# Fitting an antibody Fv to ribonuclease Z

A surface that mixes charged side chains, hydrophobic side chains and exposed backbone poses a chemical problem: a binder must cover the nonpolar parts without leaving polar groups buried and unpaired. The site considered here, on ribonuclease Z from an Oscillospiraceae bacterium, spreads this mixture across a helix, several strands and glycine-containing loops.

The target sequence is: MKMFICTDKNGGTAFADRRQSSDSAVRKKIFEITGGKPLYLNSYSAQQFEDKSGLIISEDFISNMHKGDFCFAENTCPDLSLFDELYIFNWNRNYPADKYFEPAPAFKRVKSEKFTGTSHDKITLTVYRREAK

The starting antibody Fv is: VH: EVQLQESGPSLVKPSQTLSLTCSVTGDSSTWLPRSWIRKFPGNKLEYMGYIDFFGSTDYHPSLKSRISITRDTSKNQYYLQLNSVTTEDTATYYCASGSLSVWGAGTTVTVSS VL: DIVLTQSPATLSVTPGDSVSLSCRASQSINNFLHWYQQKSHESPRLLIKYASKLESGIPSRFSGSGSGTDFTLSINSVETEDFGMYFCQQNLGFPLTFGGGTKLEIK

The predicted pose of the binder on its target:
């Protein structure tokens, strides 16, 4: 399975169960990468999408996903043992955080791209793949 | 705007390999998957497979043993190879981008002696 | 494979008529159903995505409805440029599959 996550400079993901930030350029990039395939997420994350098309909204979305499916995780962190690809959007800013994310050691960086956000000067997308044994 | 153009031979003999090229212009994005679709005589469409951003492929199960989709990202070109063709592979071949929102003009390939 | 069954196979109408085209999926595909038009000597054109979302640049006389297994493409007041083939396509399951098509022709 494949996961999209947003972090600040320090790997922070949330504060008081709320996302640190959002950006329409990130949402656009997500759909560009999924290529129209389903995006699994909870109702909290779905709220930031004006158009709900292409979303599968479920509070327990992991249990409904299959191999190769995409999810977007914000205020929760799924069990990474189920995932083979991670797409991490870094805000390149510091935000308040009480939740953090970092790739498990089995994940290796395979690509990085910087792009201009709508409300952020620069956003860094870093892609990780689980190394085959 | 994004434009796709298929090119290759219009006639291929049975048992040979069909090789087609998709050239993409007007967009430098490499994140979008590129797909190959064919339309048989009689207007039946078949999704053949795709190549994603990583160069990973997934193919229609019926074609898995004889299809190959590759790319050259420096040329923004995508390639279809179909081995051991028969007359039943006679079709118009399309490349398409993303969620199949942009299609090439198509190229008709006849498999005949 | 997820099978898409389109009906009718052919629909003969006079310009100005309103029509509905049906697509039925062999299993639930939620709203992951898309509609394409293909005119003679042209490539397919995306009309409707996610069952009901009109693609940019497509005339508002086209609309889509349905979810799960039963989907409809509607054309209000058919124009002469609308004659051609119409295909549904699903992308919830792999391989992606197309319906057999409906031919919209002049009566």
């Amino acid at each position: 399975m494949k996961m999209f996550i947003c972090t600040d400079k320090n790997g922070g993901t949330a504060f008081a169960d709320r996302r640190q930030s959002s950006d329409s350029a990130v949402r656009k990039k997500i759909f560009e990468i999924t290529g129209g395939k389903p995006l699994y997420l909870n109702s909290y994350s779905a709220q930031q999408f004006e158009d709900k098309s292409g979303l599968i909204i479920s509070e327990d979305f992991i249990s409904n996903m299959h191999k190769g499916d995409f999810c977007f995780a914000e205020n929760t962190c799924p069990d990474l043992s189920l995932f083979d690809e991670l797409y991490i959007f870094n805000w390149n800013r510091n935000y308040p955080a009480d939740k953090y994310f970092e790739p498990a050691p089995a994940f290796k960086r395979v690509k990085s791209e910087k792009f201009t956000g709508t409300s952020h000067d620069k956003i860094t997308l870093t892609v990780y793949r689980r190394e085959a044994k | 705007e994004v434009q796709l153009q298929e090119s290759g031979p219009s006639l291929v003999k049975p048992s040979q390999t069909l090789s087609l090229t998709c050239s993409v212009t007007g967009d430098s994005s490499t994140w979008l998957p590129r797909s190959w679709i064919r339309k048989f005589p009689g207007n039946k469409l078949e999704y053949m497979g795709y190549i994603d951003f990583f160069g990973s492929t997934d193919y229609h199960p019926s074609l898995k043993s004889r299809i190959s989709i590759t790319r050259d990202t420096s040329k923004n070109q995508y390639y279809l190879q179909l081995n051991s063709v028969t007359t039943e592979d006679t079709a118009t071949y399309y490349c398409a981008s993303g969620s199949l929102s942009v299609w090439g003009a198509g190229t008709t390939v006849t498999v005949s002696s | 494979d997820i099978v898409l069954t389109q009906s009718p196979a052919t629909l003969s109408v006079t310009p100005g008529d309103s029509v509905s085209l049906s697509c039925r999926a062999s299993q639930s595909i939620n709203n992951f159903l898309h509609w394409y038009q293909q005119k003679s000597h042209e490539s397919p054109r995306l009309l409707i995505k996610y069952a009901s979302k009109l693609e940019s640049g497509i005339p508002s006389r086209f609309s889509g409805s349905g979810s799960g297994t039963d989907f409809t493409l509607s054309i209000n007041s058919v124009e002469t440029e609308d004659f051609g083939m119409y295909f549904c396509q699903q992308n919830l399951g792999f391989p992606l599959t197309f319906g057999g098509g409906t031919k919209l022709e002049i009566k």

All complexes described are computed models, and the binding outcomes are predictions drawn from them, not measurements. Binder residues carry H: for the heavy chain or L: for the light chain, while target residues have no prefix. Numbering is sequential along each chain. Each candidate is compared with the parent sequence, the best design so far.

## Candidate 1: L:F32V

L:F32V appears to have essentially no effect on predicted binding. In CDR-L1, the phenylalanine ring lies against P38, G54 and I56, whereas the smaller valine reaches only P38. H:S99 also loses its backbone hydrogen bond with G35.

New hydrogen bonds, from L:H34 to the G36 backbone and from L:Y50 to the K37 backbone, may offset these losses. The parent sequence keeps phenylalanine.

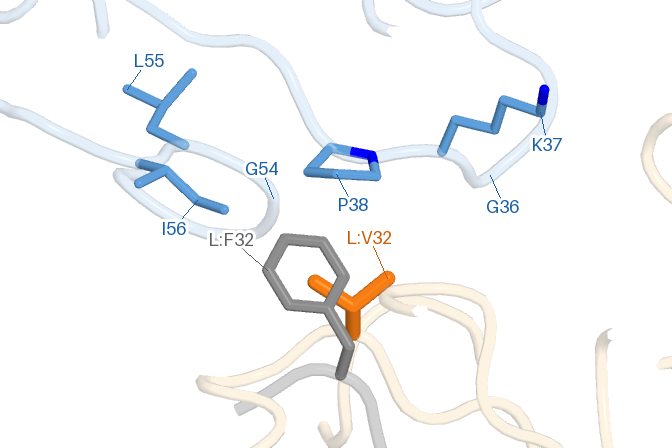
L:F32V near P38, G54 and I56, with the old side chain in gray, the new one in orange and target residues in blue. These views use one predicted model apiece and draw its polar contacts as dashes; the description keeps to bonds found in a majority of the models.

## Candidate 2: H:L32K

Bearing H:L32K, the binder is predicted to bind the target more strongly. The CDR-H1 leucine only grazes E32 on the target helix, but lysine rests against it, plausibly helped by their opposite charges. Nearby, H:T30 gains a hydrogen bond to K111, and H:F53 meets V127. The edit enters the parent sequence.

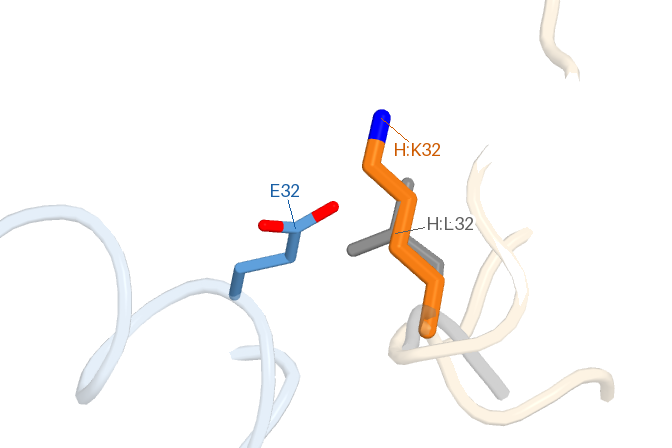
H:L32K beside target residue E32.

## Candidate 3: L:Y50T

With L:Y50T on the binder, predicted binding is sharply down against the parent sequence. This CDR-L2 tyrosine spans two target loops, hydrogen bonding to the G36 backbone while lying against S53 and G54. Threonine retains only the S53 contact. It also has a hydroxyl group, but is probably too short to deliver it to G36. Tyrosine stays.

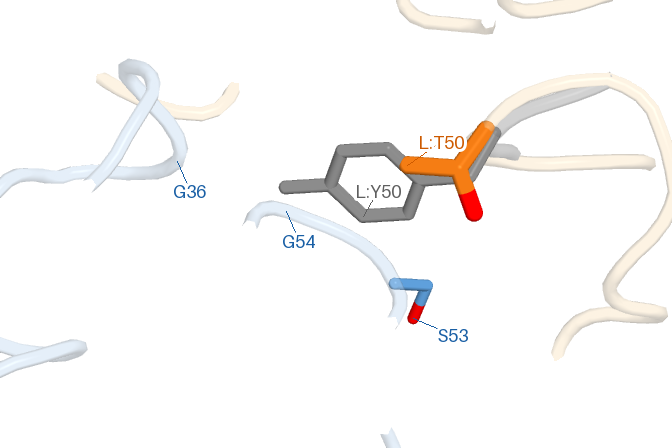
L:Y50T with target residues G36, S53 and G54.

## Candidate 4: L:F32M

Versus the parent sequence, L:F32M is predicted to bind worse. Methionine keeps P38 and G54 but loses I56, and none of the hydrogen bonds that accompany valine in candidate 1 appears. Lost packing without compensation is a likely explanation, and the edit is dropped.

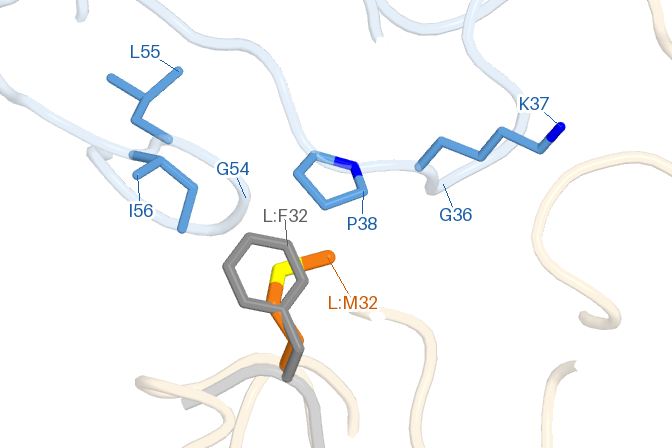
L:F32M near target residues P38, G54 and I56.

## Candidate 5: L:N91S

L:N91S appears to leave modelled binding about the same. The CDR-L3 asparagine hydrogen bonds to the G36 backbone, while serine merely brushes G36 and P38. L:Y50 loses its bond to G36 as well, which suggests that this bond alone does not explain the cost of L:Y50T. The parent sequence is unchanged.

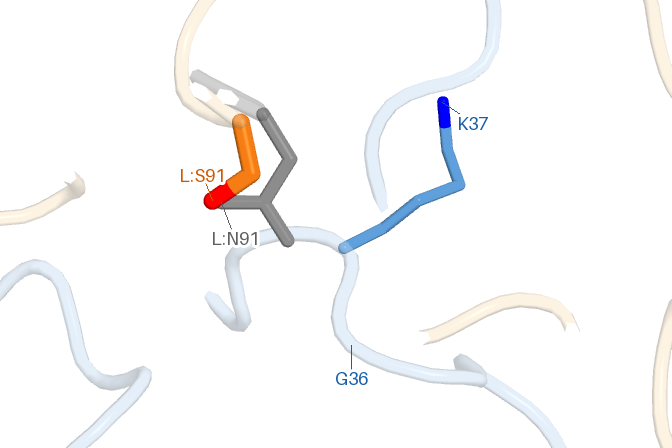
L:N91S beside target residues G36 and K37.

## Candidate 6: H:F53H + L:N31Q

Bearing H:F53H + L:N31Q, the binder is expected to bind more strongly. In CDR-H2, phenylalanine contacts Y87, K111 and V127. Histidine gives up the latter two, but stays against Y87 and uses its polar ring to hydrogen bond with it. K111 instead meets H:F54 and gains a backbone-mediated hydrogen bond with H:T30.

In CDR-L1, asparagine has no lasting target contact, whereas the longer glutamine touches S53 and hydrogen bonds to the backbone of S53 and L55. Either edit, or both, could account for the gain. Both are carried forward.

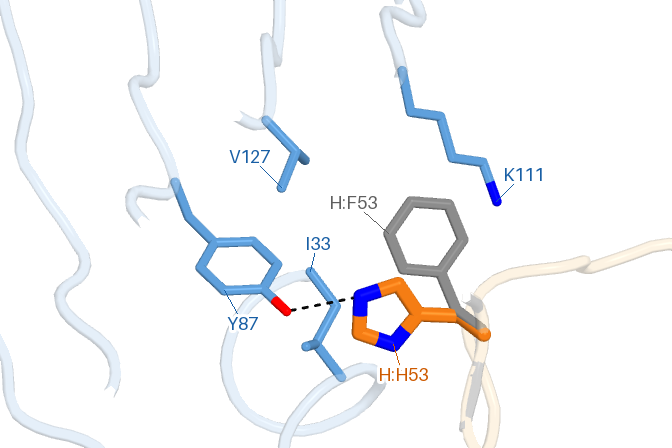
H:F53H among target residues I33, Y87, K111 and V127.

## Candidate 7: H:F54L

H:F54L moves predicted binding up from that of the parent sequence. Both side chains at this CDR-H2 position contact E85, V110, K111, V127 and R129, so their partners do not explain the difference.

The smaller leucine may let the loop settle better, since H:H53 gains a backbone-mediated hydrogen bond with K111. Framework residue H:R71 also comes near K111, a potentially repulsive pairing. Leucine joins the parent sequence.

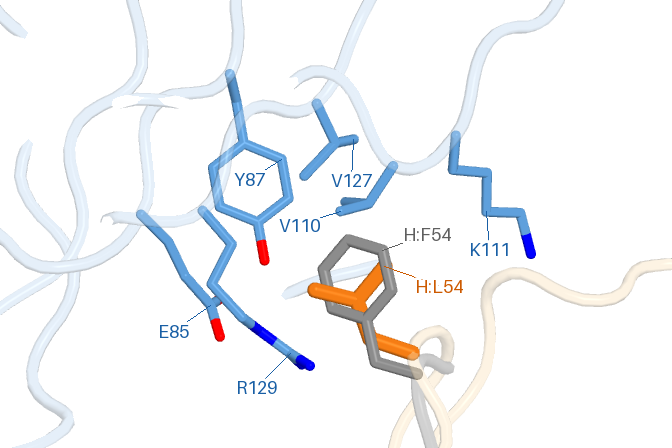
H:F54L with target residues E85, V110, K111, V127 and R129.

## Candidate 8: H:G98L

Versus the parent sequence, H:G98L is computed to bind about equally well. The CDR-H3 glycine hardly reaches G35, while leucine sits against G35 and K37. However, H:P33 loses its own contact with G35, so the added bulk may simply exchange one contact for another. Glycine is retained.

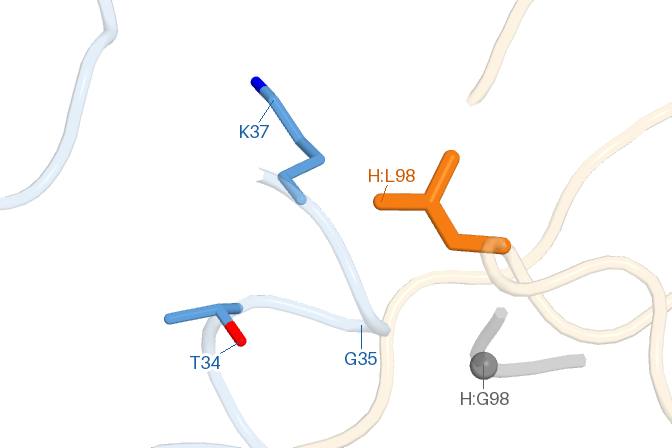
H:G98L beside target residues T34, G35 and K37.

## Candidate 9: H:D52E

H:D52E appears to make little difference to predicted binding. The CDR-H2 aspartate lies close to E85, and glutamate leaves the same pair of negative charges together. H:R71 is no longer close to K111, with no evident net benefit. The edit is not adopted.

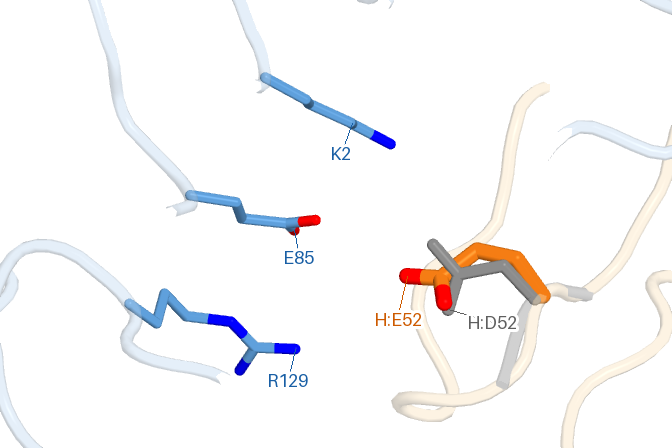
H:D52E near target residues K2, E85 and R129.

## Candidate 10: L:F32E

Bearing L:F32E, the binder is predicted to bind less strongly. Glutamate holds P38 but loses G54 and I56, and neighboring L:Q31 loses its hydrogen bonds to the S53 and L55 backbone. A carboxylate is probably a poor match for this largely nonpolar patch, and a new contact between H:Y50 and K37 seems insufficient to compensate. Phenylalanine remains.

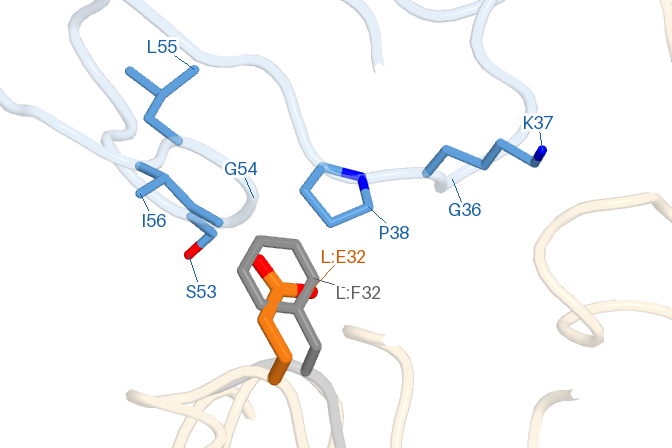
L:F32E with target residues P38, S53, G54, L55 and I56.

## Candidate 11: H:L54F + H:S99G

With H:L54F + H:S99G, modelled binding is down against the parent sequence. In CDR-H3, glycine preserves serine's hydrogen bond with G35, which needs only backbone atoms. Phenylalanine touches the same residues as leucine, but the backbone-mediated bond between H:H53 and K111 disappears.

Because H:L54F reverses candidate 7, it is the likelier cause, although H:S99G is not tested alone. Neither edit is kept.

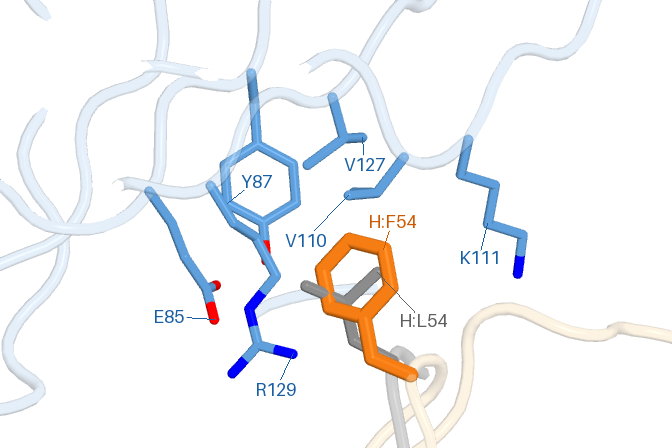
H:L54F among target residues E85, V110, K111, V127 and R129.

## Candidate 12: L:L92I

Versus the parent sequence, L:L92I is expected to bind about as well. Leucine and isoleucine both rest on P38, suggesting that this hydrophobic CDR-L3 contact tolerates a change in branching. Leucine stays.

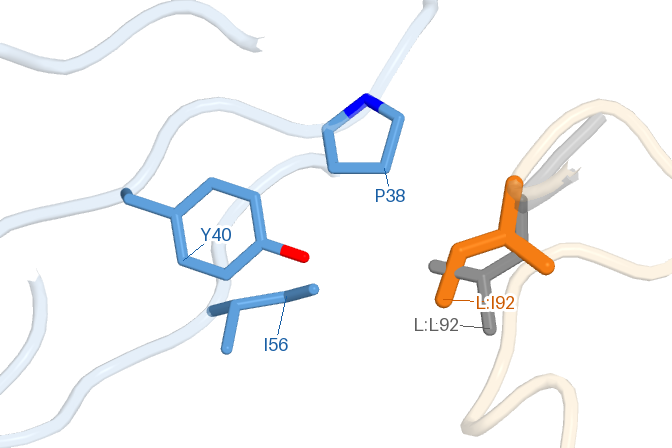
L:L92I near target residues P38, Y40 and I56.

## Candidate 13: H:W31Y + L:N91W

H:W31Y + L:N91W appears to impair predicted binding. The CDR-H1 tryptophan bridges helix residues K29, E32 and I33 and strand residues K111, E113, L125 and V127. Tyrosine preserves its hydrogen bond to E113 but loses K29, E32 and V127, and CDR-H2 contacts rearrange around K111, V127 and R129.

In the light chain, tryptophan trades asparagine's bond to the G36 backbone for contact with K37. Reduced coverage in CDR-H1 and added bulk in CDR-L3 are both plausible causes, and cannot be separated here. Both edits are dropped.

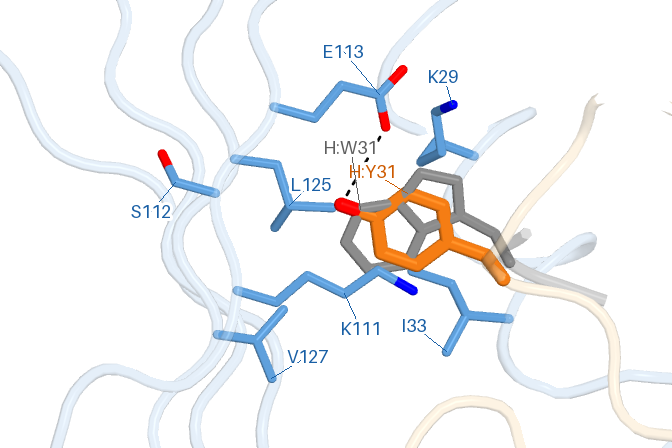
H:W31Y with target residues K29, I33, K111, E113, L125 and V127.

## Candidate 14: L:N91S

Bearing L:N91S, the current parent sequence is predicted to bind with roughly unchanged strength. As in candidate 5, both this position and L:Y50 lose their bonds to G36. Serine only skims G36, K37 and P38, and L:L92 slips off P38. These losses leave the neutral outcome unexplained. Asparagine is retained.

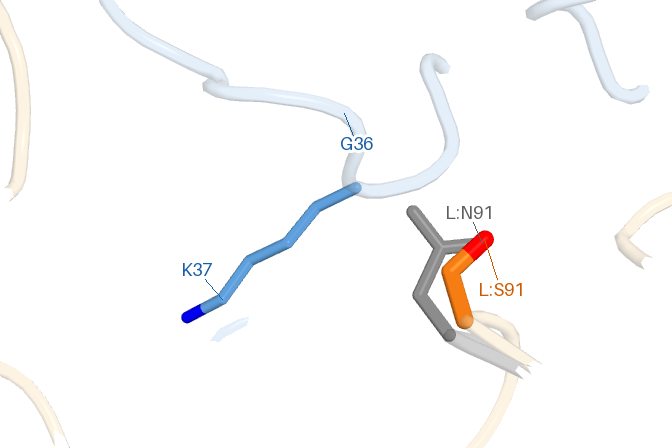
L:N91S next to target residues G36 and K37.

## Candidate 15: H:S56G + L:F32V

H:S56G + L:F32V brings computed binding down from that of the parent sequence. Glycine removes the CDR-H2 serine's hydrogen bond to R129. Valine again gives up G54 and I56, and H:S99 loses its bond with G35, while L:N91 gains contact with K37.

Valine is tolerated in candidate 1, but the hydrogen bonds gained there do not appear here, so the decline cannot be assigned to H:S56G alone. Neither edit is carried forward.

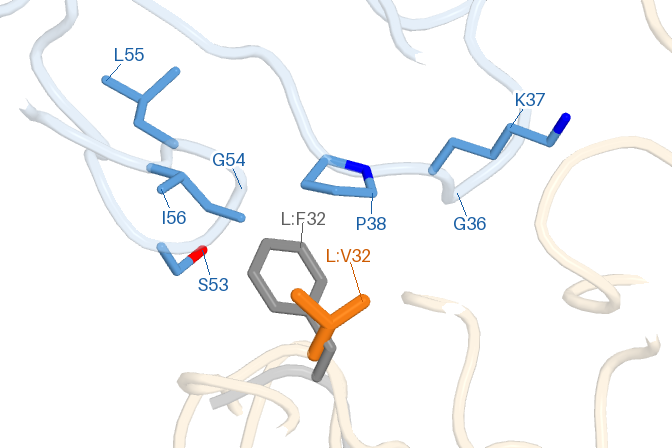
L:F32V beside target residues K37, P38, G54 and I56.

## The final design: H:L32K + H:F53H + H:F54L + L:N31Q

Candidate 7 is the best overall. It is predicted to bind far better than the starting Fv, and its interface is modelled with confidence.

Its sequence is: VH: EVQLQESGPSLVKPSQTLSLTCSVTGDSSTWKPRSWIRKFPGNKLEYMGYIDHLGSTDYHPSLKSRISITRDTSKNQYYLQLNSVTTEDTATYYCASGSLSVWGAGTTVTVSS VL: DIVLTQSPATLSVTPGDSVSLSCRASQSINQFLHWYQQKSHESPRLLIKYASKLESGIPSRFSGSGSGTDFTLSINSVETEDFGMYFCQQNLGFPLTFGGGTKLEIK

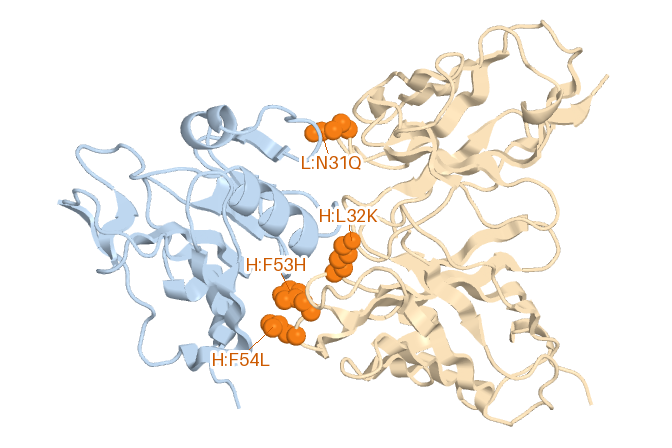
The final complex, with the target in pale blue, the binder in pale orange and side chains that differ from the start as orange spheres.

## What this target wants from a binder

The predictions favor an interface built around aromatic side chains: H:W31 between helix and strands, L:Y50 across the loops, and L:F32 over P38, G54 and I56. The evidence is clearest for L:Y50, while that for H:W31 rests on its contacts and a paired edit.

Around these, they favor lysine at H:32 beside E32, leucine over phenylalanine at H:54, and the combination of H:H53 and L:Q31, which offers hydrogen bonds to Y87 and exposed target backbone. The single edits tried at H:52, H:98, L:91 and L:92 make little predicted difference.

The models argue against shortening L:Y50 to threonine, placing methionine or glutamate at L:32, and combining H:W31Y with L:N91W or H:S56G with L:F32V. Overall, they favor preserving broad aromatic coverage while matching the polar groups around it.